The target is a ubiquitin-like domain-containing protein from Devosiaceae.

Target sequence: MSMQVFEVSIAIPGQAAETLTVQDERSLDKLSTALVDNGFITTEEVRVVWTGIEYQGRTNEYSAVEPVGEIALYAGNVLFVRRLELET

Starting antibody Fv: VH: QVQLVESGGGVVQPGRSLRLSCAASGFTFSKSDMHWVRQAPGKGLEWVALIRYRYSLAYYADSVKGRFTISRDNSKNTVYLQVNTLRAEDTALYYCAREPYTGTVFTSYYLDYWGQGTLVTVSS VL: QSVLTQPPSVSAAPGQMVTISCSGSSSKTRFSRASWYQHLPGTAPKLLIYDTKRASSGIPDRFSGSKSGTSVTLGITGLQTGDEADYYCGTYDVSLRAWVFGGGTKLTVL

Predicted structure:
Amino acid sequence: MSMQVFEVSIAIPGQAAETLTVQDERSLDKLSTALVDNGFITTEEVRVVWTGIEYQGRTNEYSAVEPVGEIALYAGNVLFVRRLELET
Amino acid sequence: QVQLVESGGGVVQPGRSLRLSCAASGFTFSKSDMHWVRQAPGKGLEWVALIRYRYSLAYYADSVKGRFTISRDNSKNTVYLQVNTLRAEDTALYYCAREPYTGTVFTSYYLDYWGQGTLVTVSS
Amino acid sequence: QSVLTQPPSVSAAPGQMVTISCSGSSSKTRFSRASWYQHLPGTAPKLLIYDTKRASSGIPDRFSGSKSGTSVTLGITGLQTGDEADYYCGTYDVSLRAWVFGGGTKLTVL
């Protein structure tokens, strides 16, 4: 398993929480541990796009991952990290 | 109420440059992806360009790559389309359209509000 | 040719029904969700349907969207003369990193 996709909720002072998506080769446990131990992580921000792939004569709905760029996420601004179960 | 107002169209000669503007109001412009879509006389809709709100990432139709530049100014709630080296085939009504912010991990796939368009005529 | 294929025209009498299909034109075109636009002469295009849902309560429930296999479909029942317009499907194609529209379908109400 090379890449996993995570939803990250972040706190922005004076604003409602925002959500972004990242991909990383670490598991949720390893990613969360790194965030706590180092105070931050660097990872790859992505966008998730609905797409269809024909399989066995049917078009199945899937998600494609579109890279955005590298990002650093600081523990003091992260509210939660959730692994997403995407069929890519 | 959401409003998009395009301007900057006109009659120009081939090879000239033009800047189109789209003034936005009634929504959080800084969180919206913005598009230009054109329609040449007697033709269908042709997507031209988009600019994402995050990092101002820009994407272009193959027909305009290298000649057109989309940009935005969030302090003015305005998206621009700089057209260099105009050609006769660029003659069209140019629409500005909004791709709404979903607040989720997924992109939208629809353009929910459109302006009335600004006409560019390239005539020699 | 358009990345998304639509019939160039459809027609029917008032009160009847039509469907307009939209499908990828090449083996590399990939999408699962599309949107439908009504374009009346002299006006801006208007979003009717995103995926299978009407864009707002202002869109009559006789407009519907569906998807099956490798295509999406706009359905219009109870045709009225005011429905005479051009209809476009559109979507974002992640493999092209580009937005795409179908070639459009002219609806004539006879």

All structures and binding effects described here are computed predictions, not measurements.

## Step 1: light-chain Y92

When introduced into this binder, Y to Q at light-chain position 92 (numbered sequentially along each chain) is predicted to impair binding severely. The CDR-L3 tyrosine rests against target V49 and E66 and hydrogen-bonds to E66. The variant cannot be placed reliably, but glutamine can also donate hydrogen bonds, so the ring's bulk or reach may be what it lacks.

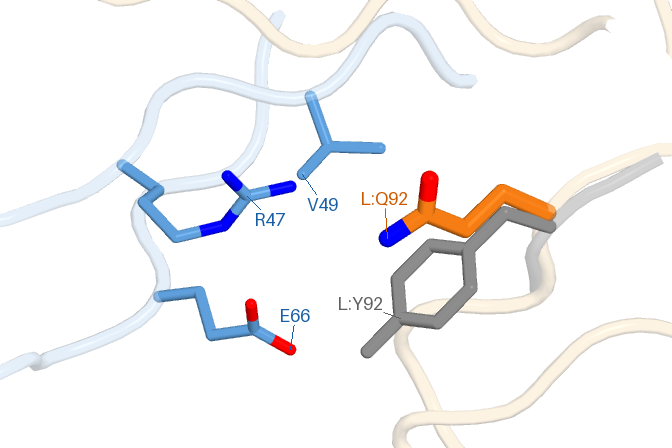
Y (gray) to Q (orange) at light-chain position 92, overlaid on the earlier pose, with target R47, V49 and E66 in blue. These views use one predicted model apiece and draw its polar contacts as dashes; some don't hold up in repeat predictions, and the text doesn't count them.

## Step 2: light-chain Y92

With Y to S at light-chain position 92, predicted affinity sinks far below that of the current lead, still the starting design. No dependable pose emerges. Serine keeps a hydroxyl but is presumably too short to span target V49 and E66, and the tyrosine stays.

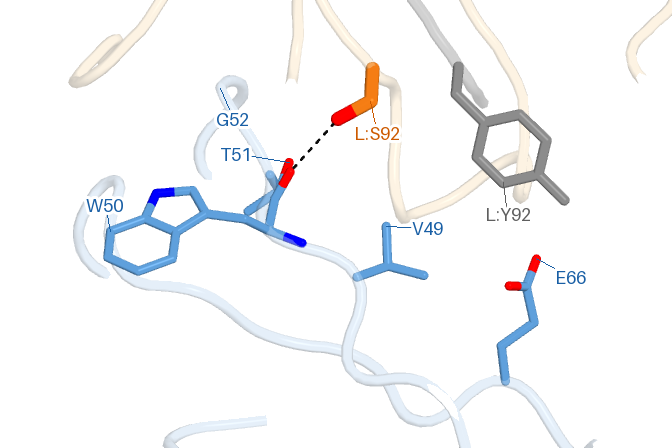
Y to S at light-chain position 92, with target V49, W50 and E66.

## Step 3: light-chain R97

This step tries R to W at light-chain position 97; binding drops, per model. The arginine lies against target E66, while tryptophan's placement is uncertain. A bulky neutral ring probably suits that acidic neighbor less than a flexible cation does, and R97 is kept.

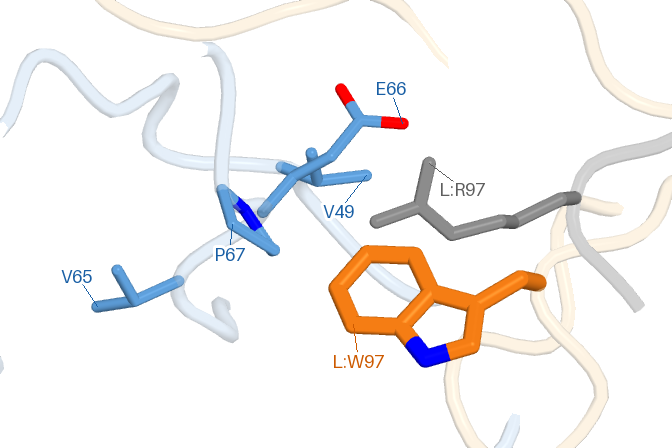
R to W at light-chain position 97, with target V49, E66 and P67.

## Step 4: light-chain F31

Introducing F to Y at light-chain position 31 has no clear effect on predicted binding. Either ring only grazes target T51 and G52, with tyrosine also brushing W50. Light-chain S32 loses its contact and hydrogen bond with target E61 at no evident net cost. The mutation is not carried forward.

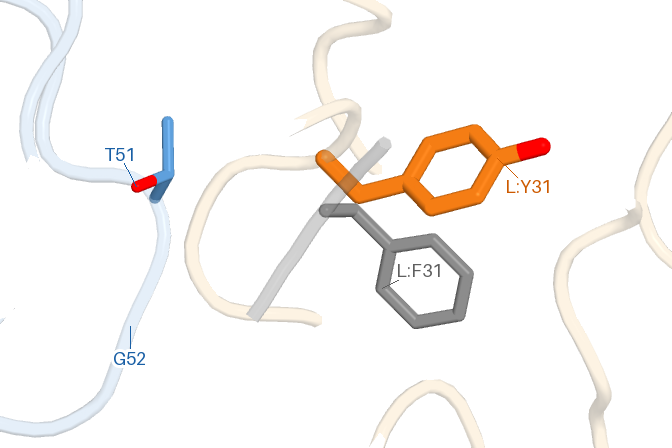
F to Y at light-chain position 31, with target T51 and G52.

## Step 5: light-chain S32

With S to T at light-chain position 32, modelled affinity falls below the current lead's. Serine fits against target T51 and E61, hydrogen-bonding to the T51 backbone and to E61. Threonine's extra methyl may crowd this spot, though there is no trustworthy pose to confirm it. Serine stays.

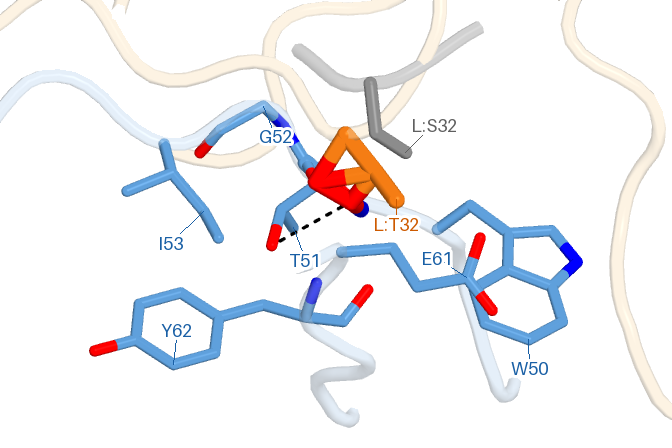
S to T at light-chain position 32, with target W50, T51 and E61.

## Step 6: heavy-chain R52

Next comes R to K at heavy-chain position 52; binding drops sharply, per model. This CDR-H2 arginine lies against target R47 despite their like charges, and the lysine variant has no reliable pose. Since the charge is unchanged, arginine's flat guanidinium group, which can stack on another, may be what matters. R52 is retained.

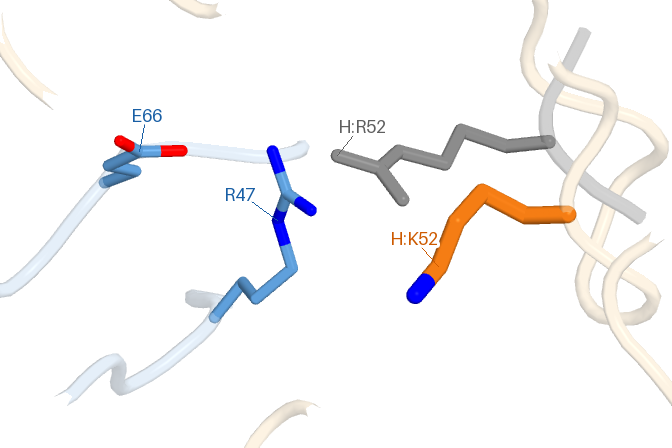
R to K at heavy-chain position 52, with target R47 and E66.

## Step 7: heavy-chain R54

In this binder, R to V at heavy-chain position 54 is predicted to impair binding. Arginine forms salt bridges with target E18 and E45. The variant's geometry is unresolved, but a short, neutral valine cannot make such bridges, which likely explains the loss. The mutation is dropped.

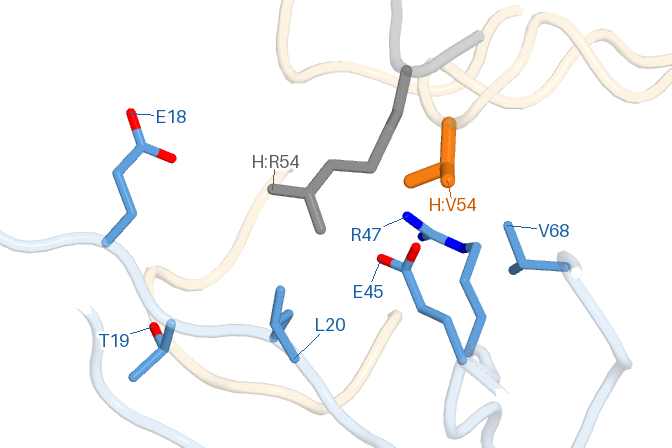
R to V at heavy-chain position 54, with target E18 and E45.

## Step 8: heavy-chain D33

The variant with D to L at heavy-chain position 33 has an expected affinity far below the current lead's. Aspartate only skims target R47, and the variant cannot be positioned with confidence, so contacts do not explain so large a loss. The acid may offset the charge where target R47 meets heavy-chain R52. It stays.

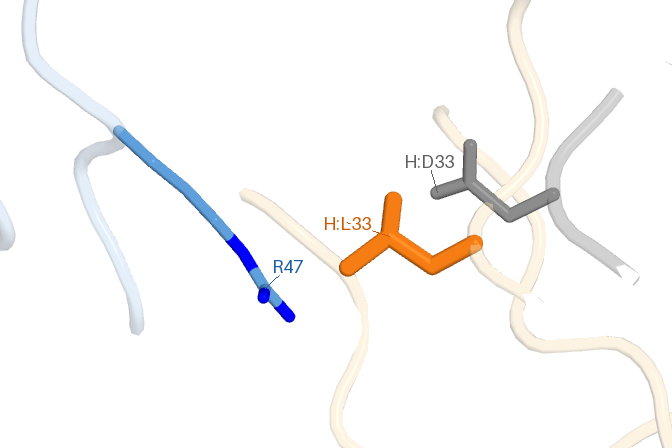
D to L at heavy-chain position 33, with target R47.

## Step 9: heavy-chain Y55

This step tries Y to F at heavy-chain position 55; modelled binding weakens. Tyrosine sits against target E45 and V68 and hydrogen-bonds to E45. Phenylalanine lacks only the hydroxyl, which suggests that this bond matters, although the variant's pose is uncertain. Y55 is kept.

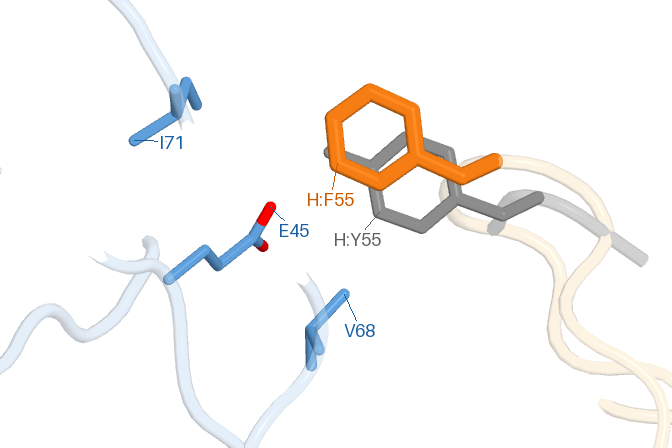
Y to F at heavy-chain position 55, with target E45, V68 and I71.

## Step 10: heavy-chain G103

When introduced, G to L at heavy-chain position 103 leaves predicted binding about the same. Neither residue makes lasting contact with the target. Elsewhere, light-chain R30 and F31 engage target E54 and G52 respectively, while light-chain S32 loses its hydrogen bond to target E61. The starting design remains the current lead.

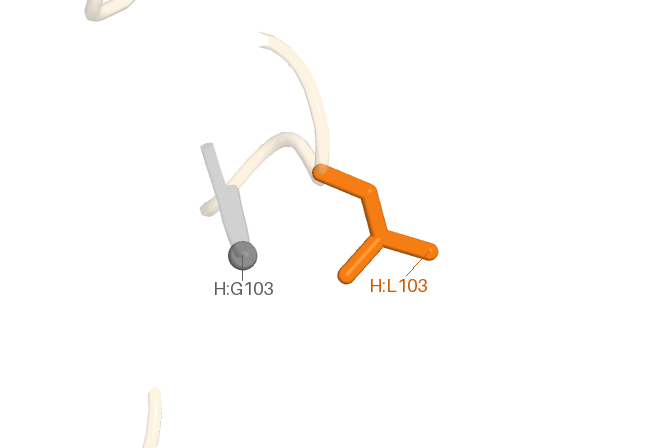
G to L at heavy-chain position 103, with no target residue near enough to draw.

## Step 11: heavy-chain S108

With S to I at heavy-chain position 108, predicted affinity rises above the current lead's. Serine has no persistent target contact, whereas isoleucine settles against target W50, plausibly shielding part of the indole from water.

The pose also shifts, so the gain may not be purely local. Heavy-chain T104 and F106 gain backbone hydrogen bonds with target V48, and T104 also bonds to target T21. Heavy-chain R52 no longer rests on target R47, nor heavy-chain Y55 on target E45, and heavy-chain R54 loses its salt bridge to target E18. This variant becomes the current lead.

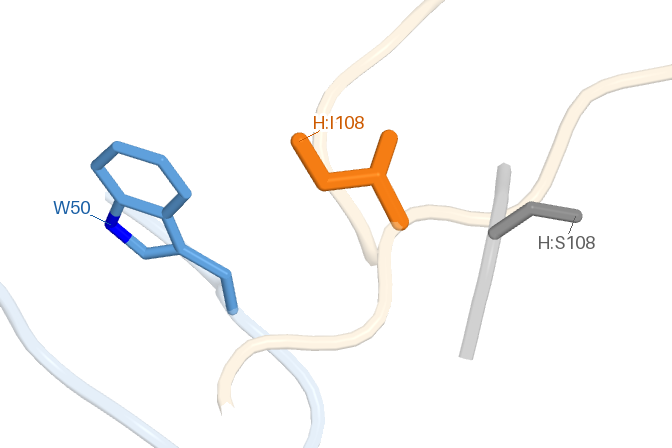
S to I at heavy-chain position 108, with target W50 and the earlier binder overlaid on the variant's pose.

## Step 12: light-chain R30

Next is R to V at light-chain position 30; binding holds steady, per model. In the shifted pose arginine only brushes target T51, and valine makes similarly faint contact with T51 and A64. Heavy-chain R52 returns to target R47 without evident benefit. The mutation is not kept.

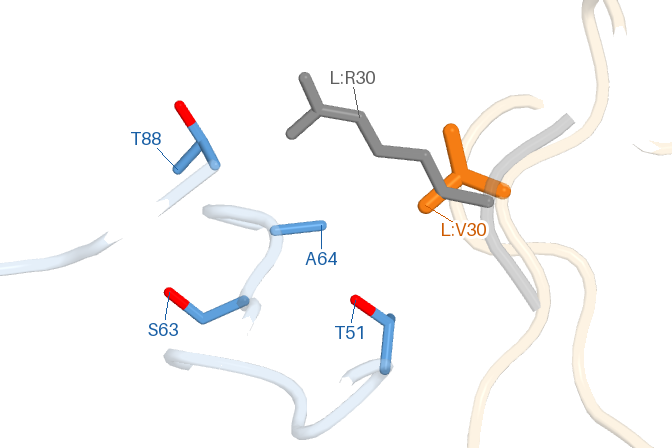
R to V at light-chain position 30, with target T51 and A64.

## Step 13: heavy-chain T107

Introducing T to I at heavy-chain position 107 is predicted to impair binding severely. The threonine's backbone hydrogen-bonds to the backbone of target V48 and W50, pairing CDR-H3 with a target strand. The variant yields no credible pose. A bulkier branched side chain with no polar group may disturb that pairing, and the current lead is unchanged.

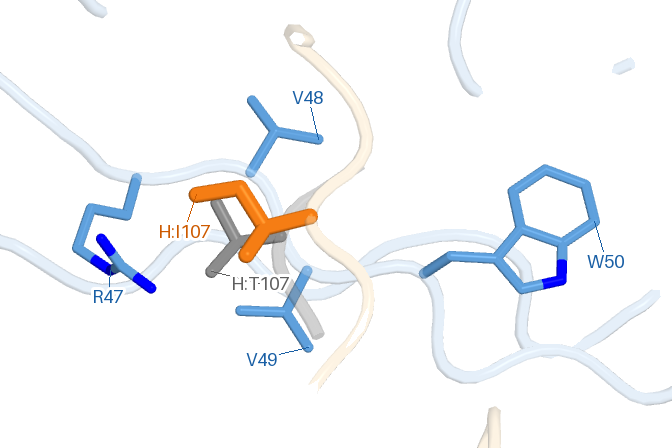
T to I at heavy-chain position 107, with target V48, V49 and W50.

## Step 14: heavy-chain Y109

With Y to V at heavy-chain position 109, computed affinity climbs above the current lead's. Tyrosine hydrogen-bonds to target R47 and E66 and leans on R47 and V49, while valine scarcely reaches R47 and V49. The hydrogen bonds that heavy-chain T104 and F106 gain in step 11 also disappear.

In exchange, heavy-chain R52, V105 and F106 settle against target R47, E7 and V48 respectively. The smaller residue may let its neighbors seat better, though the contacts alone do not make the gain obvious. The mutation is carried forward with heavy-chain I108.

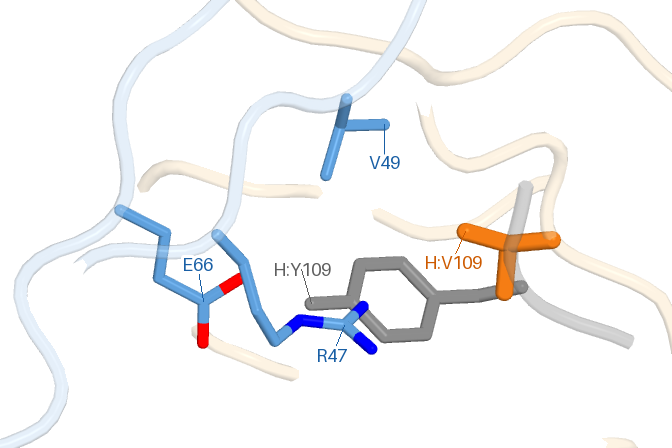
Y to V at heavy-chain position 109, with target R47, V49 and E66.

## Step 15: light-chain S32

This step tries S to P at light-chain position 32; binding falls, per model. Serine now only grazes target V49, W50 and T51, and proline only T51. Light-chain R30 gains contact with target I53, but light-chain S27 loses its backbone hydrogen bond with target G52, and light-chain K28 lets go of target T51 and Y62. Proline's constrained backbone probably reshapes CDR-L1, and serine stays.

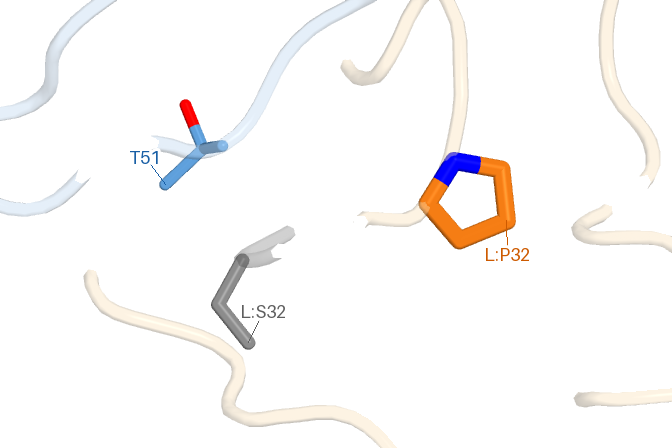
S to P at light-chain position 32, with target T51 and the earlier binder overlaid on the variant's pose.

## Step 16: heavy-chain T107

When introduced into the current lead, T to K at heavy-chain position 107 is predicted to improve binding. Lysine preserves the backbone bonds to target V48 and W50 and the contact with V49, and now also lies against V48. Heavy-chain Y55 regains its close fit with target E45, and light-chain K28 reaches target I53. Unlike isoleucine, lysine is unbranched and has a polar tip, so it may add contact without straining the strand pairing. The mutation is kept.

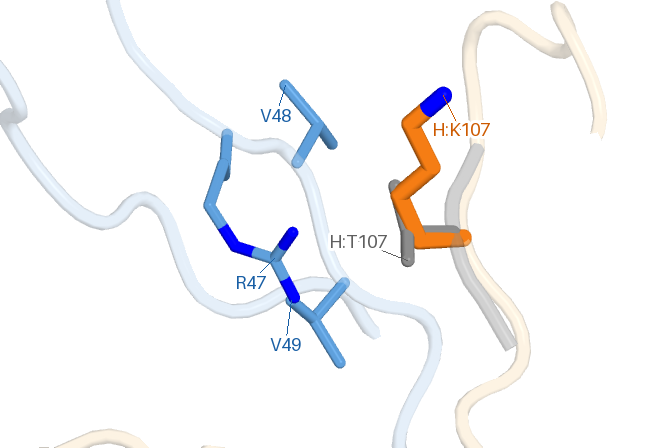
T to K at heavy-chain position 107, with target R47, V48 and V49.

## The best design and what the target favors

Best design overall: VH: QVQLVESGGGVVQPGRSLRLSCAASGFTFSKSDMHWVRQAPGKGLEWVALIRYRYSLAYYADSVKGRFTISRDNSKNTVYLQVNTLRAEDTALYYCAREPYTGTVFKIVYLDYWGQGTLVTVSS VL: QSVLTQPPSVSAAPGQMVTISCSGSSSKTRFSRASWYQHLPGTAPKLLIYDTKRASSGIPDRFSGSKSGTSVTLGITGLQTGDEADYYCGTYDVSLRAWVFGGGTKLTVL

It carries heavy-chain S to I at position 108, Y to V at position 109 and T to K at position 107. Its predicted binding is far better than the starting design's, and its interface is modelled with confidence.

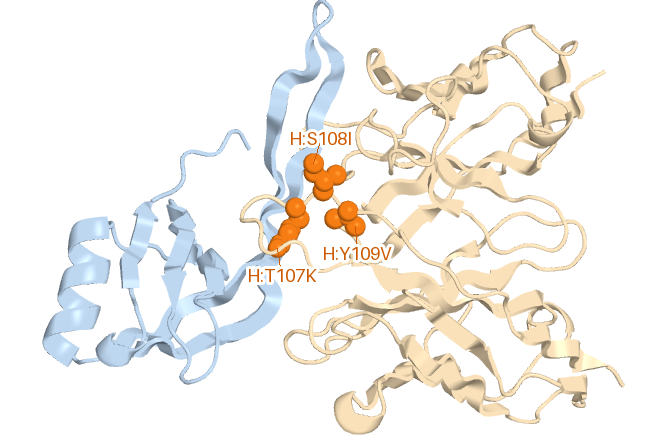
The whole final complex, with the target pale blue, the binder pale orange and the mutated side chains as orange spheres.

The predictions favor a CDR-H3 that pairs its backbone with target V48 and W50 and covers that strand with nonpolar surface. In the heavy chain, that means F106, a long unbranched residue at 107, a hydrophobic one at 108 against target W50, and compact valine over tyrosine at 109.

Around this core, they favor specific polar partners. Heavy-chain D33 and E99 form salt bridges with target R47, while heavy-chain R52 lies against it and bridges to target E66. Target E45 is best served by arginine at heavy-chain 54 and tyrosine at 55, and target E66 by tyrosine at light-chain 92 and arginine at 97. CDR-L1 holds target W50 through G52 largely by backbone bonds and does best with serine at light-chain 32.

The predictions argue against isoleucine at heavy-chain 107, threonine or proline at light-chain 32, and even conservative swaps at heavy-chain 52 and 55. The mutations tried at light-chain 30 and 31 and heavy-chain 103 make little predicted difference.